Client: The target is a bacterial BrnT family toxin: METVFRWDQAKARSNLRRHGVTFEEAASVFRDTLSVTIGDPLHSAEEDRFVTIGRSSRNRTLVVVHLDIRDAIRIISARLAARRERREYEEGTP

The starting nanobody, numbered sequentially: DVQLVESGGGLVQPGGSLRLSCAASESSGIFYSMAWYRQGPGEQRELVAVITAVGMAEYADSVKGRFTISRDNAKNMVYLLMSNLRPEDTAVYYCNRPKREPWGQGTQVTVSS

A model of the two together, with the target as the first chain:
């Protein structure tokens, strides 16, 4: 079953320039079964915003900000996890 | 840690269907991959299906096309819809985070003619 990923191309170019992460690589994080997603699906003010921390296809730990829209994942930004975030991911996984 | 309670098992004829449920105690906004495992009589526990927090699923070859794992993060629920059941699907079914212990009581599924 294929998950659909969407993003704004201008945002993707800016993100690559700023953070060194393509949104294609960011999408690969969502296949990591050890990834952790943080968010509040009952948030009442705006669309539900989530943060997923996981391992990419390039074996890097990323922090991906995204929206969950019906049957798609819209990627907003992606960056390398900071040392503390990477440690927490590594320690919290089996 | 989150408390997990399996339910929905029962006795069913070959070819039948069941929907298992995994209810989690509230976990403040953190979502993990969740998996269903099963253990038949005299067998080792095996992975049946896994679903990521965003709903991407993978299945054991033995159940592909017959079982569907799903989740509802707003309700902290994970489900296993089992269709076209066979006697070899008879087992206690457990839900958990992948590779986590300890195991709960599970829910018994018995497929017999």
């Amino acid at each position: 079953m294929e998950t659909v990923f969407r993003w704004d191309q201008a945002k993707a170019r800016s993100n690559l320039r700023r953070h060194g992460v393509t949104f294609e690589e960011a999408a690969s994080v969502f296949r990591d079964t050890l990834s952790v997603t943080i968010g509040d699906p009952l948030h009442s003010a705006e669309e539900d915003r989530f943060v997923t921390i996981g391992r990419s296809s390039r074996n890097r730990t990323l922090v991906v900000v995204h929206l969950d829209i019906r049957d798609a994942i819209r990627i907003i930004s992606a960056r390398l996890a900071a040392r503390r975030e990477r440690r927490e991911y590594e320690e919290g996984t089996p | 840690d989150v408390q997990l309670v399996e339910s929905g098992g029962g006795l069913v004829q070959p070819g039948g269907s069941l929907r298992l449920s995994c209810a989690a105690s509230e976990s403040s906004g953190i979502f993990y991959s969740m998996a269903w495992y099963r253990q038949g009589p005299g067998e080792q526990r095996e992975l049946v299906a896994v679903i990521t927090a965003v709903g991407m699923a993978e299945y054991a070859d033995s159940v592909k096309g017959r079982f569907t794992i799903s989740r509802d993060n707003a309700k902290n629920m994970v489900y296993l819809l089992m269709s076209n059941l066979r006697p070899e699907d008879t087992a206690v079914y457990y839900c958990n985070r992948p590779k986590r212990e300890p195991w709960g009581q599970g829910t018994q599924v018995t497929v017999s003619s």

Consultant: Every structure here is computed, and every gain or loss in binding is a prediction, not a measurement.

Client: The first step swaps S33P/M56A into the nanobody's CDR1 and CDR2. What happens?

Consultant: The starting design has no reliable placement on the target, so neither old residue has known partners. The variant ranks lower. It is also unplaced, leaving no contacts to explain why.

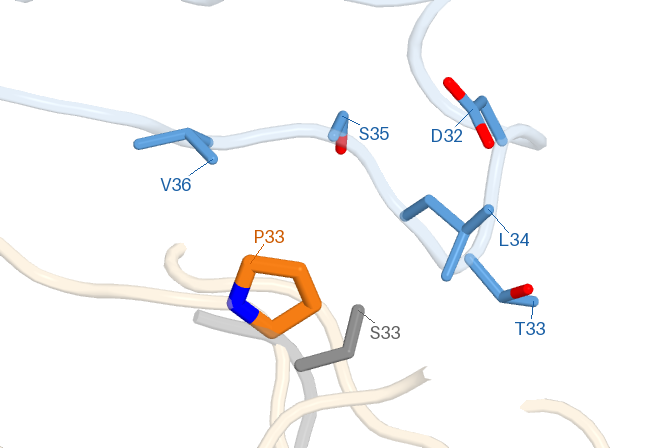
S33P near target residues D32 to V36, with the old side chain gray, the new one orange and the target blue. Here and below, any dashes link polar atoms that lie close in one sampled model; the description keeps to bonds found in a majority of the models.

Client: What about V54H/K99R, in CDR2 and CDR3?

Consultant: Again, the old residues have no dependable contacts. The ranking is about the same, and the model still cannot settle on a pose. We keep the starting design.

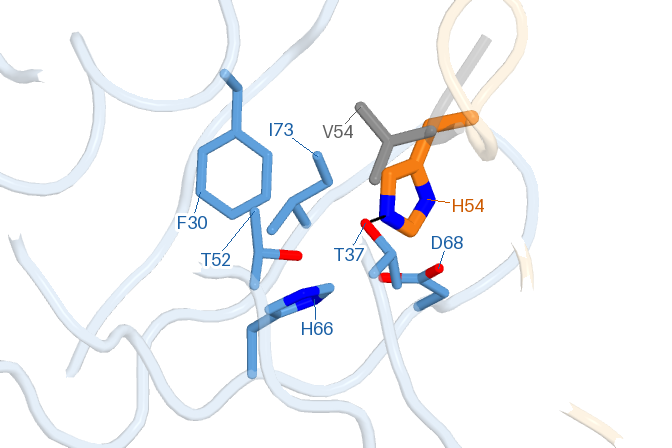
V54H with target residues F30, T37, D68 and I73.

Client: And V54H with two CDR1 swaps, as G29R/F31Y/V54H?

Consultant: From that same unplaced start, this ranks higher and becomes the current lead. A pose emerges: the backbones of binder R29 and Y31 hydrogen-bond to those of target G39 and T37, like neighboring strands in a sheet. Binder H54 rests against target F30, T37 and I73 and hydrogen-bonds to T37 and D68. Histidine, a ring with polar nitrogens, suits that mixed patch, but it did not yield a pose in the previous step, so the CDR1 swaps probably contribute.

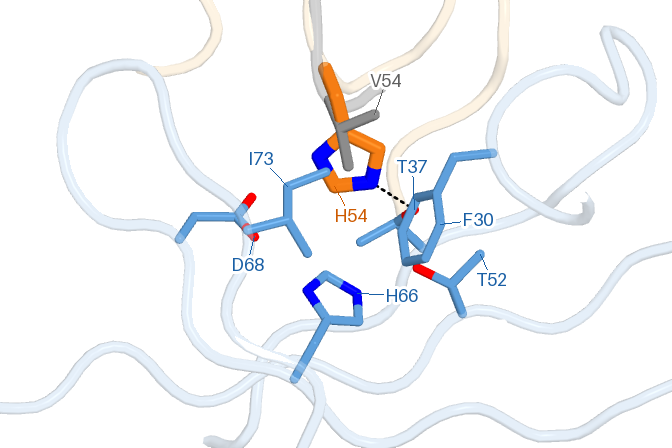
V54H among target residues F30, T37, D68 and I73.

Client: How does R29Y/S33I fare?

Consultant: Binder R29 pairs with target G39 and lies against P41, while binder S33 touches target T33 and hydrogen-bonds to its backbone. The variant ranks far lower, with no trustworthy pose. Added bulk may disturb CDR1's fit along the strand, though either swap could be responsible.

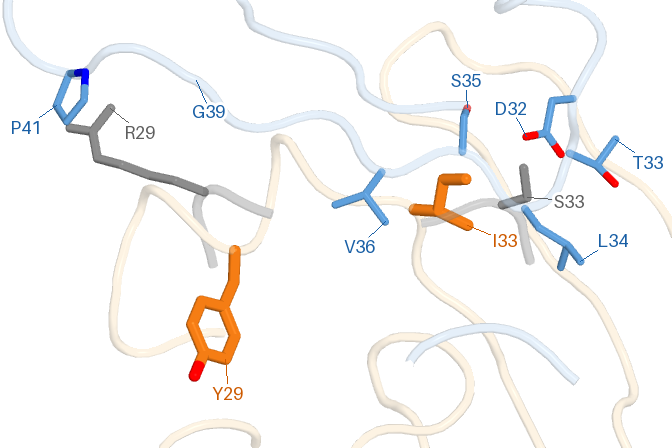
R29Y/S33I with target residues T33, L34, G39 and P41.

Client: Next is T52N/K99R. What do those positions do?

Consultant: Little so far: binder T52 grazes target F30 and T33, and binder K99 has no lasting partner. The pair ranks far higher and is carried forward. Binder N52 hydrogen-bonds to the backbone of target F30 and D32 and sits against T33, while binder R99 bonds to target E90's backbone. Binder S33 shifts toward target L34 and S35, and H54 loses its bond to target T37. Asparagine's amide seems well suited to exposed backbone, although the swaps share the credit.

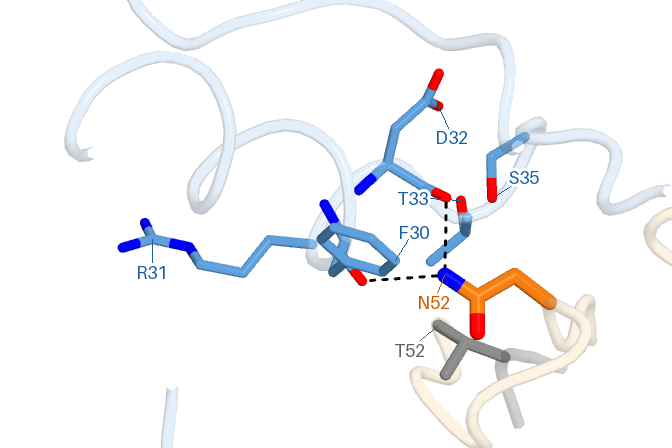
T52N beside target residues F30, D32 and T33.

Client: What does Y32E/R99M do?

Consultant: Binder Y32 covers target V36, and R99 has its bond to target E90. This ranks far lower than the current lead. Binder E32 only brushes target S35 and V36, and M99 leans on target P94 instead. A carboxylate is probably a poor cover for valine, and methionine cannot donate arginine's hydrogen bond.

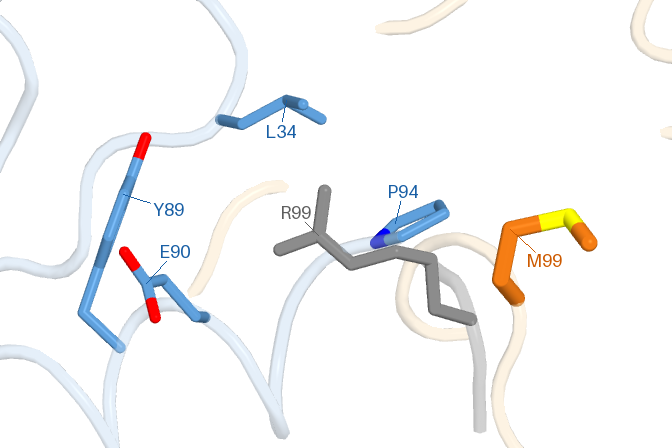
R99M with target residues L34, E90 and P94.

Client: And I30T/N52M?

Consultant: Binder I30 nestles against target I38, and N52 holds the backbone of target F30 and D32. The design ranks far lower. Binder T30 hardly reaches the strand, and M52 keeps contact with target T33 but loses the hydrogen bonds. Both losses plausibly count: a nonpolar site gets a smaller, more polar residue, and a polar site gets a greasy one.

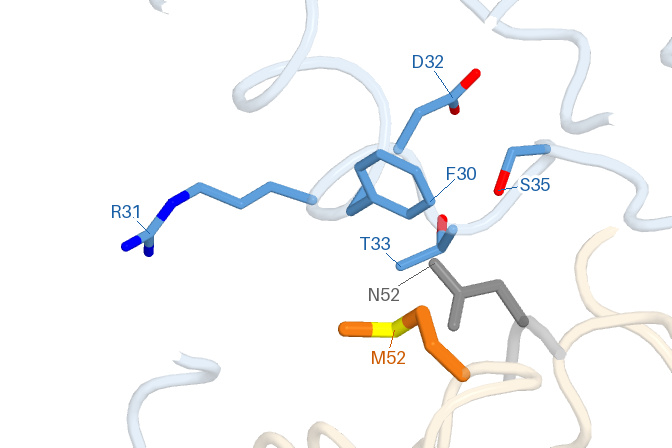
N52M near target residues F30, D32 and T33.

Client: R29W/A53T/R97L touches all three loops. How does it do?

Consultant: Binder R29 lies on target G39 and pairs with its backbone. Binder A53 and R97 merely skim target T37 and G92, respectively. The variant ranks far lower and cannot be placed reliably. As with R29Y, an aromatic at 29 accompanies a lost pose, which is suggestive, but the other swaps could be the cause.

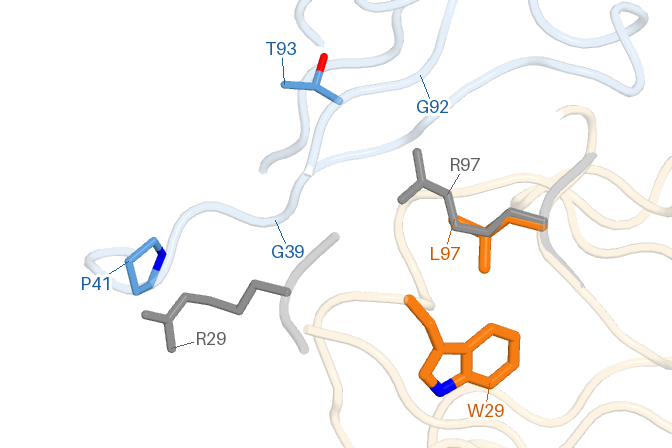
R29W/R97L laid onto the earlier design's pose, with target residues G39, P41, G92 and T93.

Client: What about I30T/Y31H?

Consultant: Binder I30 contacts target I38, and Y31 both rests on target T37 and pairs with its backbone. This one ranks lower. Binder H31 keeps the backbone bond but not the packing, T30 makes only glancing contact, and R29 no longer rests on target G39. Backbone pairing apparently works best with side chains large enough to cover the strand.

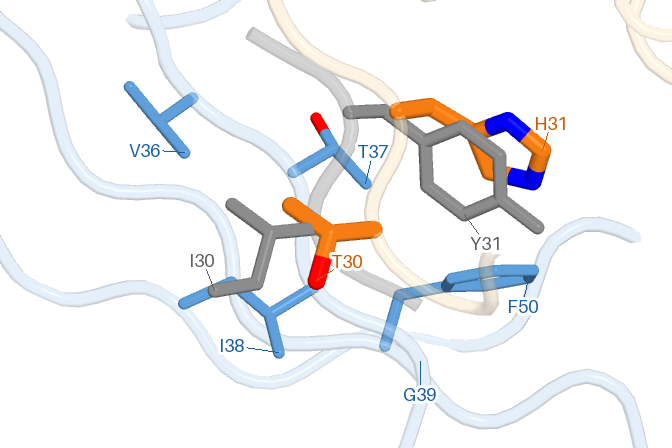
I30T/Y31H along target residues V36 to G39.

Client: Then S33H/R99L?

Consultant: Binder S33 hydrogen-bonds to the backbone of target T33 and S35 and touches L34, while R99 bonds to target E90. The result ranks lower. Binder H33 bonds to and contacts target L34, but the earlier bonds go, and L99 scarcely meets target E91. Binder V50 and P98 also lose their contacts with target T33 and L34, so the larger ring may be crowding this spot.

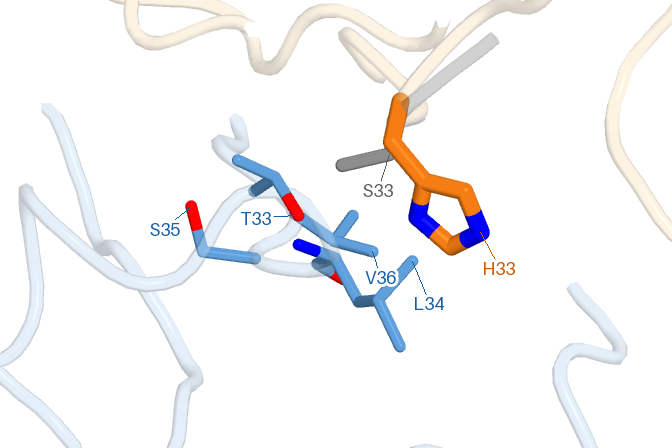
S33H with target residues T33, L34, S35 and V36.

Client: How about N52K/R99V?

Consultant: These replace the binder residues that bond to the backbone at target F30, D32 and E90. The design ranks far lower and has no dependable pose. Lysine may be too long to take asparagine's place, and valine's side chain cannot hydrogen-bond, but without contacts that is conjecture.

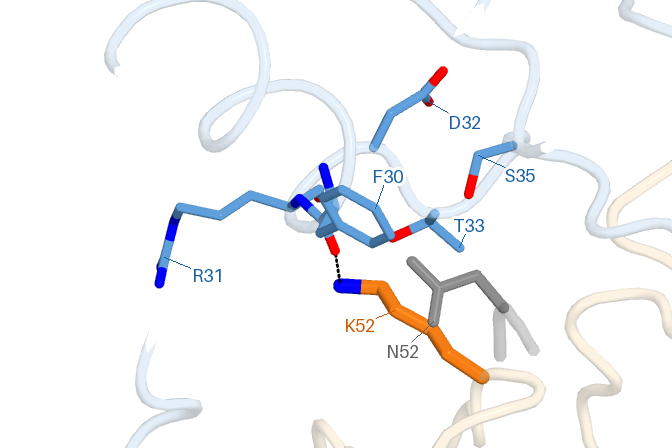
N52K near target residues F30, R31, D32 and T33.

Client: And R29N/S33P?

Consultant: Binder R29 pairs with and rests on target G39, and S33 bonds to the backbone of target T33 and S35. The variant ranks far higher and becomes the current lead. Binder N29 keeps the pairing and adds a side-chain bond to target G39's backbone. P33 gives up serine's bonds but fits against target L34 and V36, and binder N52 gains a bond to target S35. Proline's compact nonpolar ring probably suits those residues and may stiffen CDR1. S33P was part of a lower-ranking pair on the starting design, so context seems to matter.

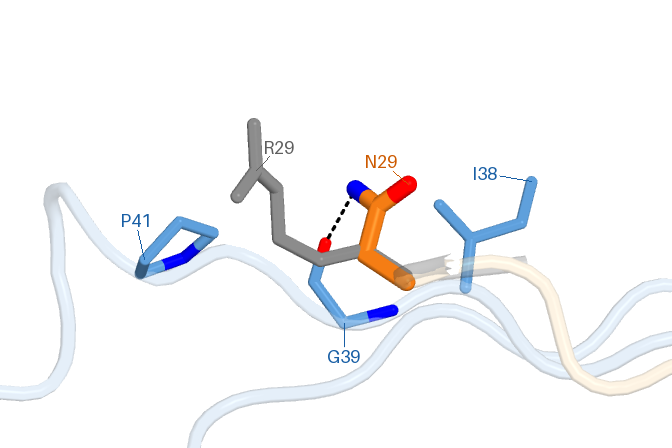
R29N beside target residues I38, G39 and P41.

Client: What happens with N52Y/R99Q?

Consultant: Binder N52 now bonds to target F30, D32 and S35, and R99 lies against target G92. This ranks far lower. Binder Y52 spreads over target F30, R31 and T33 without those bonds, and Q99 barely reaches target L34. Binder I30, P33 and H54 lose packing too, suggesting that the big ring shifts the interface despite some new contacts.

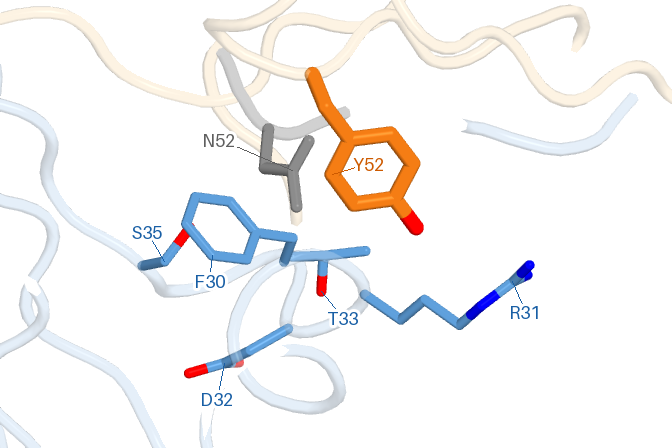
N52Y with target residues F30, R31 and T33.

Client: And N29R/P33S/M56V?

Consultant: Binder N29 bonds to target G39, P33 sits on target L34 and V36, and M56 spans target R31 and T33. The combination ranks far lower. Binder R29 keeps the backbone pairing, and S33 regains its bonds but leaves target V36. V56 contacts only target R31, and binder N52 loses its bond to target S35. Undoing the last gain is the likely cause, though this step cannot apportion the loss.

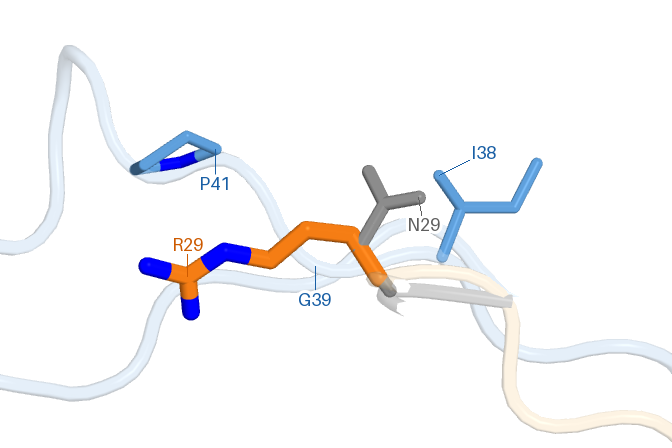
N29R beside target residues I38, G39 and P41.

Client: What about N29G/Y32K/R99G?

Consultant: Binder N29, Y32 and R99 meet target G39, V36 and G92, respectively. The variant ranks far lower. Binder G29 retains only the backbone pairing, K32 grazes target V36, and G99 brushes target P94. Neither charge at 32 covers the valine as tyrosine does, and the glycines may also loosen their loops.

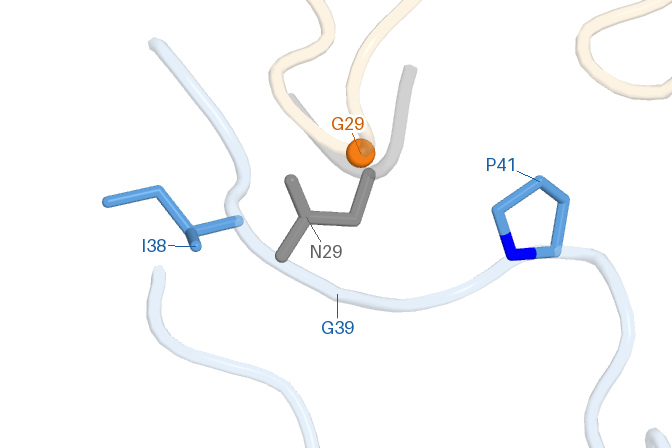
N29G with target residues I38, G39 and P41.

Client: How does N29R/M56A compare?

Consultant: Binder N29 bonds to target G39, and M56 touches target R31 and T33. The ranking is essentially unchanged, so the current lead stays. Binder R29 keeps the pairing and rests on target D40, while A56 still touches target R31. Since arginine is tolerated here, proline at 33 looks like the main source of the R29N/S33P gain.

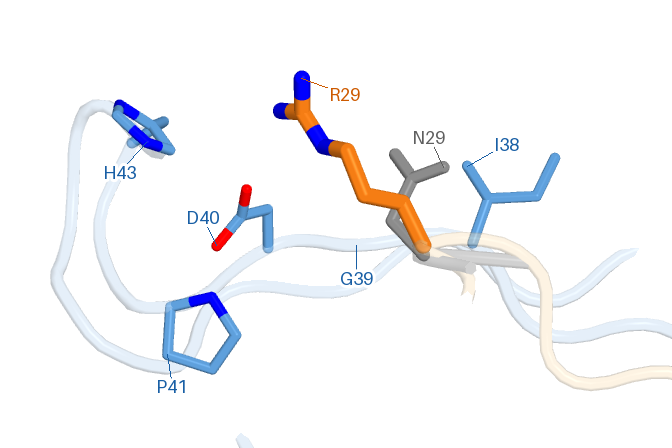
N29R near target residues G39, D40 and P41.

Client: And G55D/M56L/E58S, all in CDR2?

Consultant: Binder G55 has no consistent partner, M56 covers target R31 and T33, and E58 touches and hydrogen-bonds to target T33. This ranks far lower. Binder L56 keeps methionine's contacts, D55 engages nothing steadily, and S58 falls almost out of reach of target T33. The lost bond may matter, or the turn may need glycine's flexibility, which contacts would not reveal.

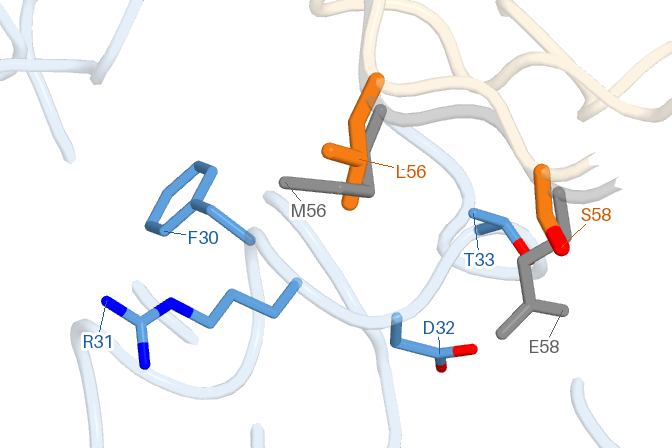
M56L/E58S with target residues R31, D32 and T33.

Client: What does M56V/R99K do?

Consultant: Binder M56 rests on target R31 and T33, and R99 on target G92. It ranks about level with the current lead, which we keep. Binder V56 holds on to target R31, and K99 bonds to target E90's backbone, so either long, basic residue seems to serve. That points to N52 as the main contributor in T52N/K99R. With valine tolerated at 56, P33S is also the likeliest cause of the drop with N29R/P33S/M56V.

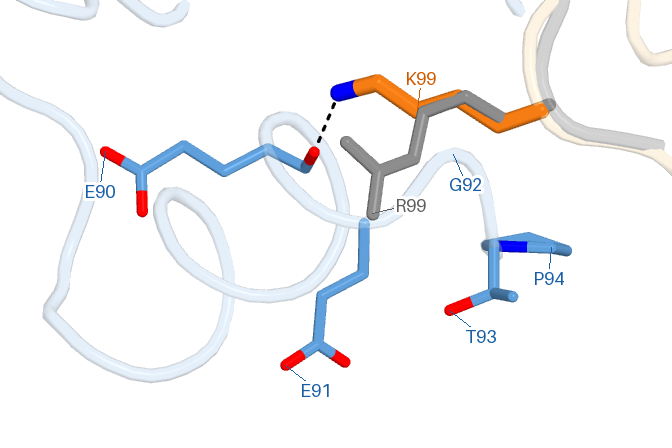
R99K near target residues E90, E91 and G92.

Client: Which design is best overall?

Consultant: The one carrying G29N/F31Y/S33P/T52N/V54H/K99R, which ranks far higher than the start and has a confidently predicted interface: DVQLVESGGGLVQPGGSLRLSCAASESSNIYYPMAWYRQGPGEQRELVAVINAHGMAEYADSVKGRFTISRDNAKNMVYLLMSNLRPEDTAVYYCNRPRREPWGQGTQVTVSS

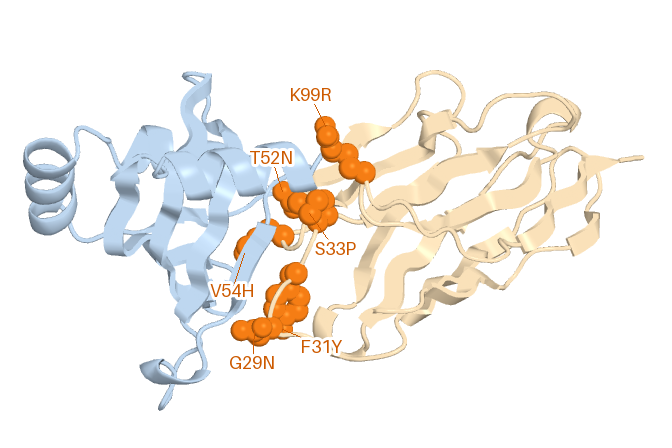
The final complex, with the target pale blue, the binder pale orange and side chains that differ from the start as orange spheres.

Client: So what does this target want from a binder?

Consultant: The predictions favor a CDR1 running along the target's V36 to G39 strand, pairing backbones through binder positions 29 and 31. Asparagine or arginine serves at 29. Isoleucine at 30 and tyrosines at 31 and 32 cover target I38, T37 and V36, and proline at 33 fits against target L34 and V36.

In CDR2, they favor asparagine at 52 for hydrogen bonds to target F30, D32 and S35, histidine at 54 for the patch around target F30, I73 and D68, and glutamate at 58 for target T33. Binder position 56 tolerates smaller nonpolar residues. In CDR3, P98 rests on target L34, and arginine or lysine at 99 reaches the target's E90 to G92 stretch.

They argue against aromatics at 29, smaller residues at 30 and 31, charges at 32, bulk at 33, long or large residues at 52, and uncharged ones at 99. Those swaps all came in combinations, so each warning is an inference.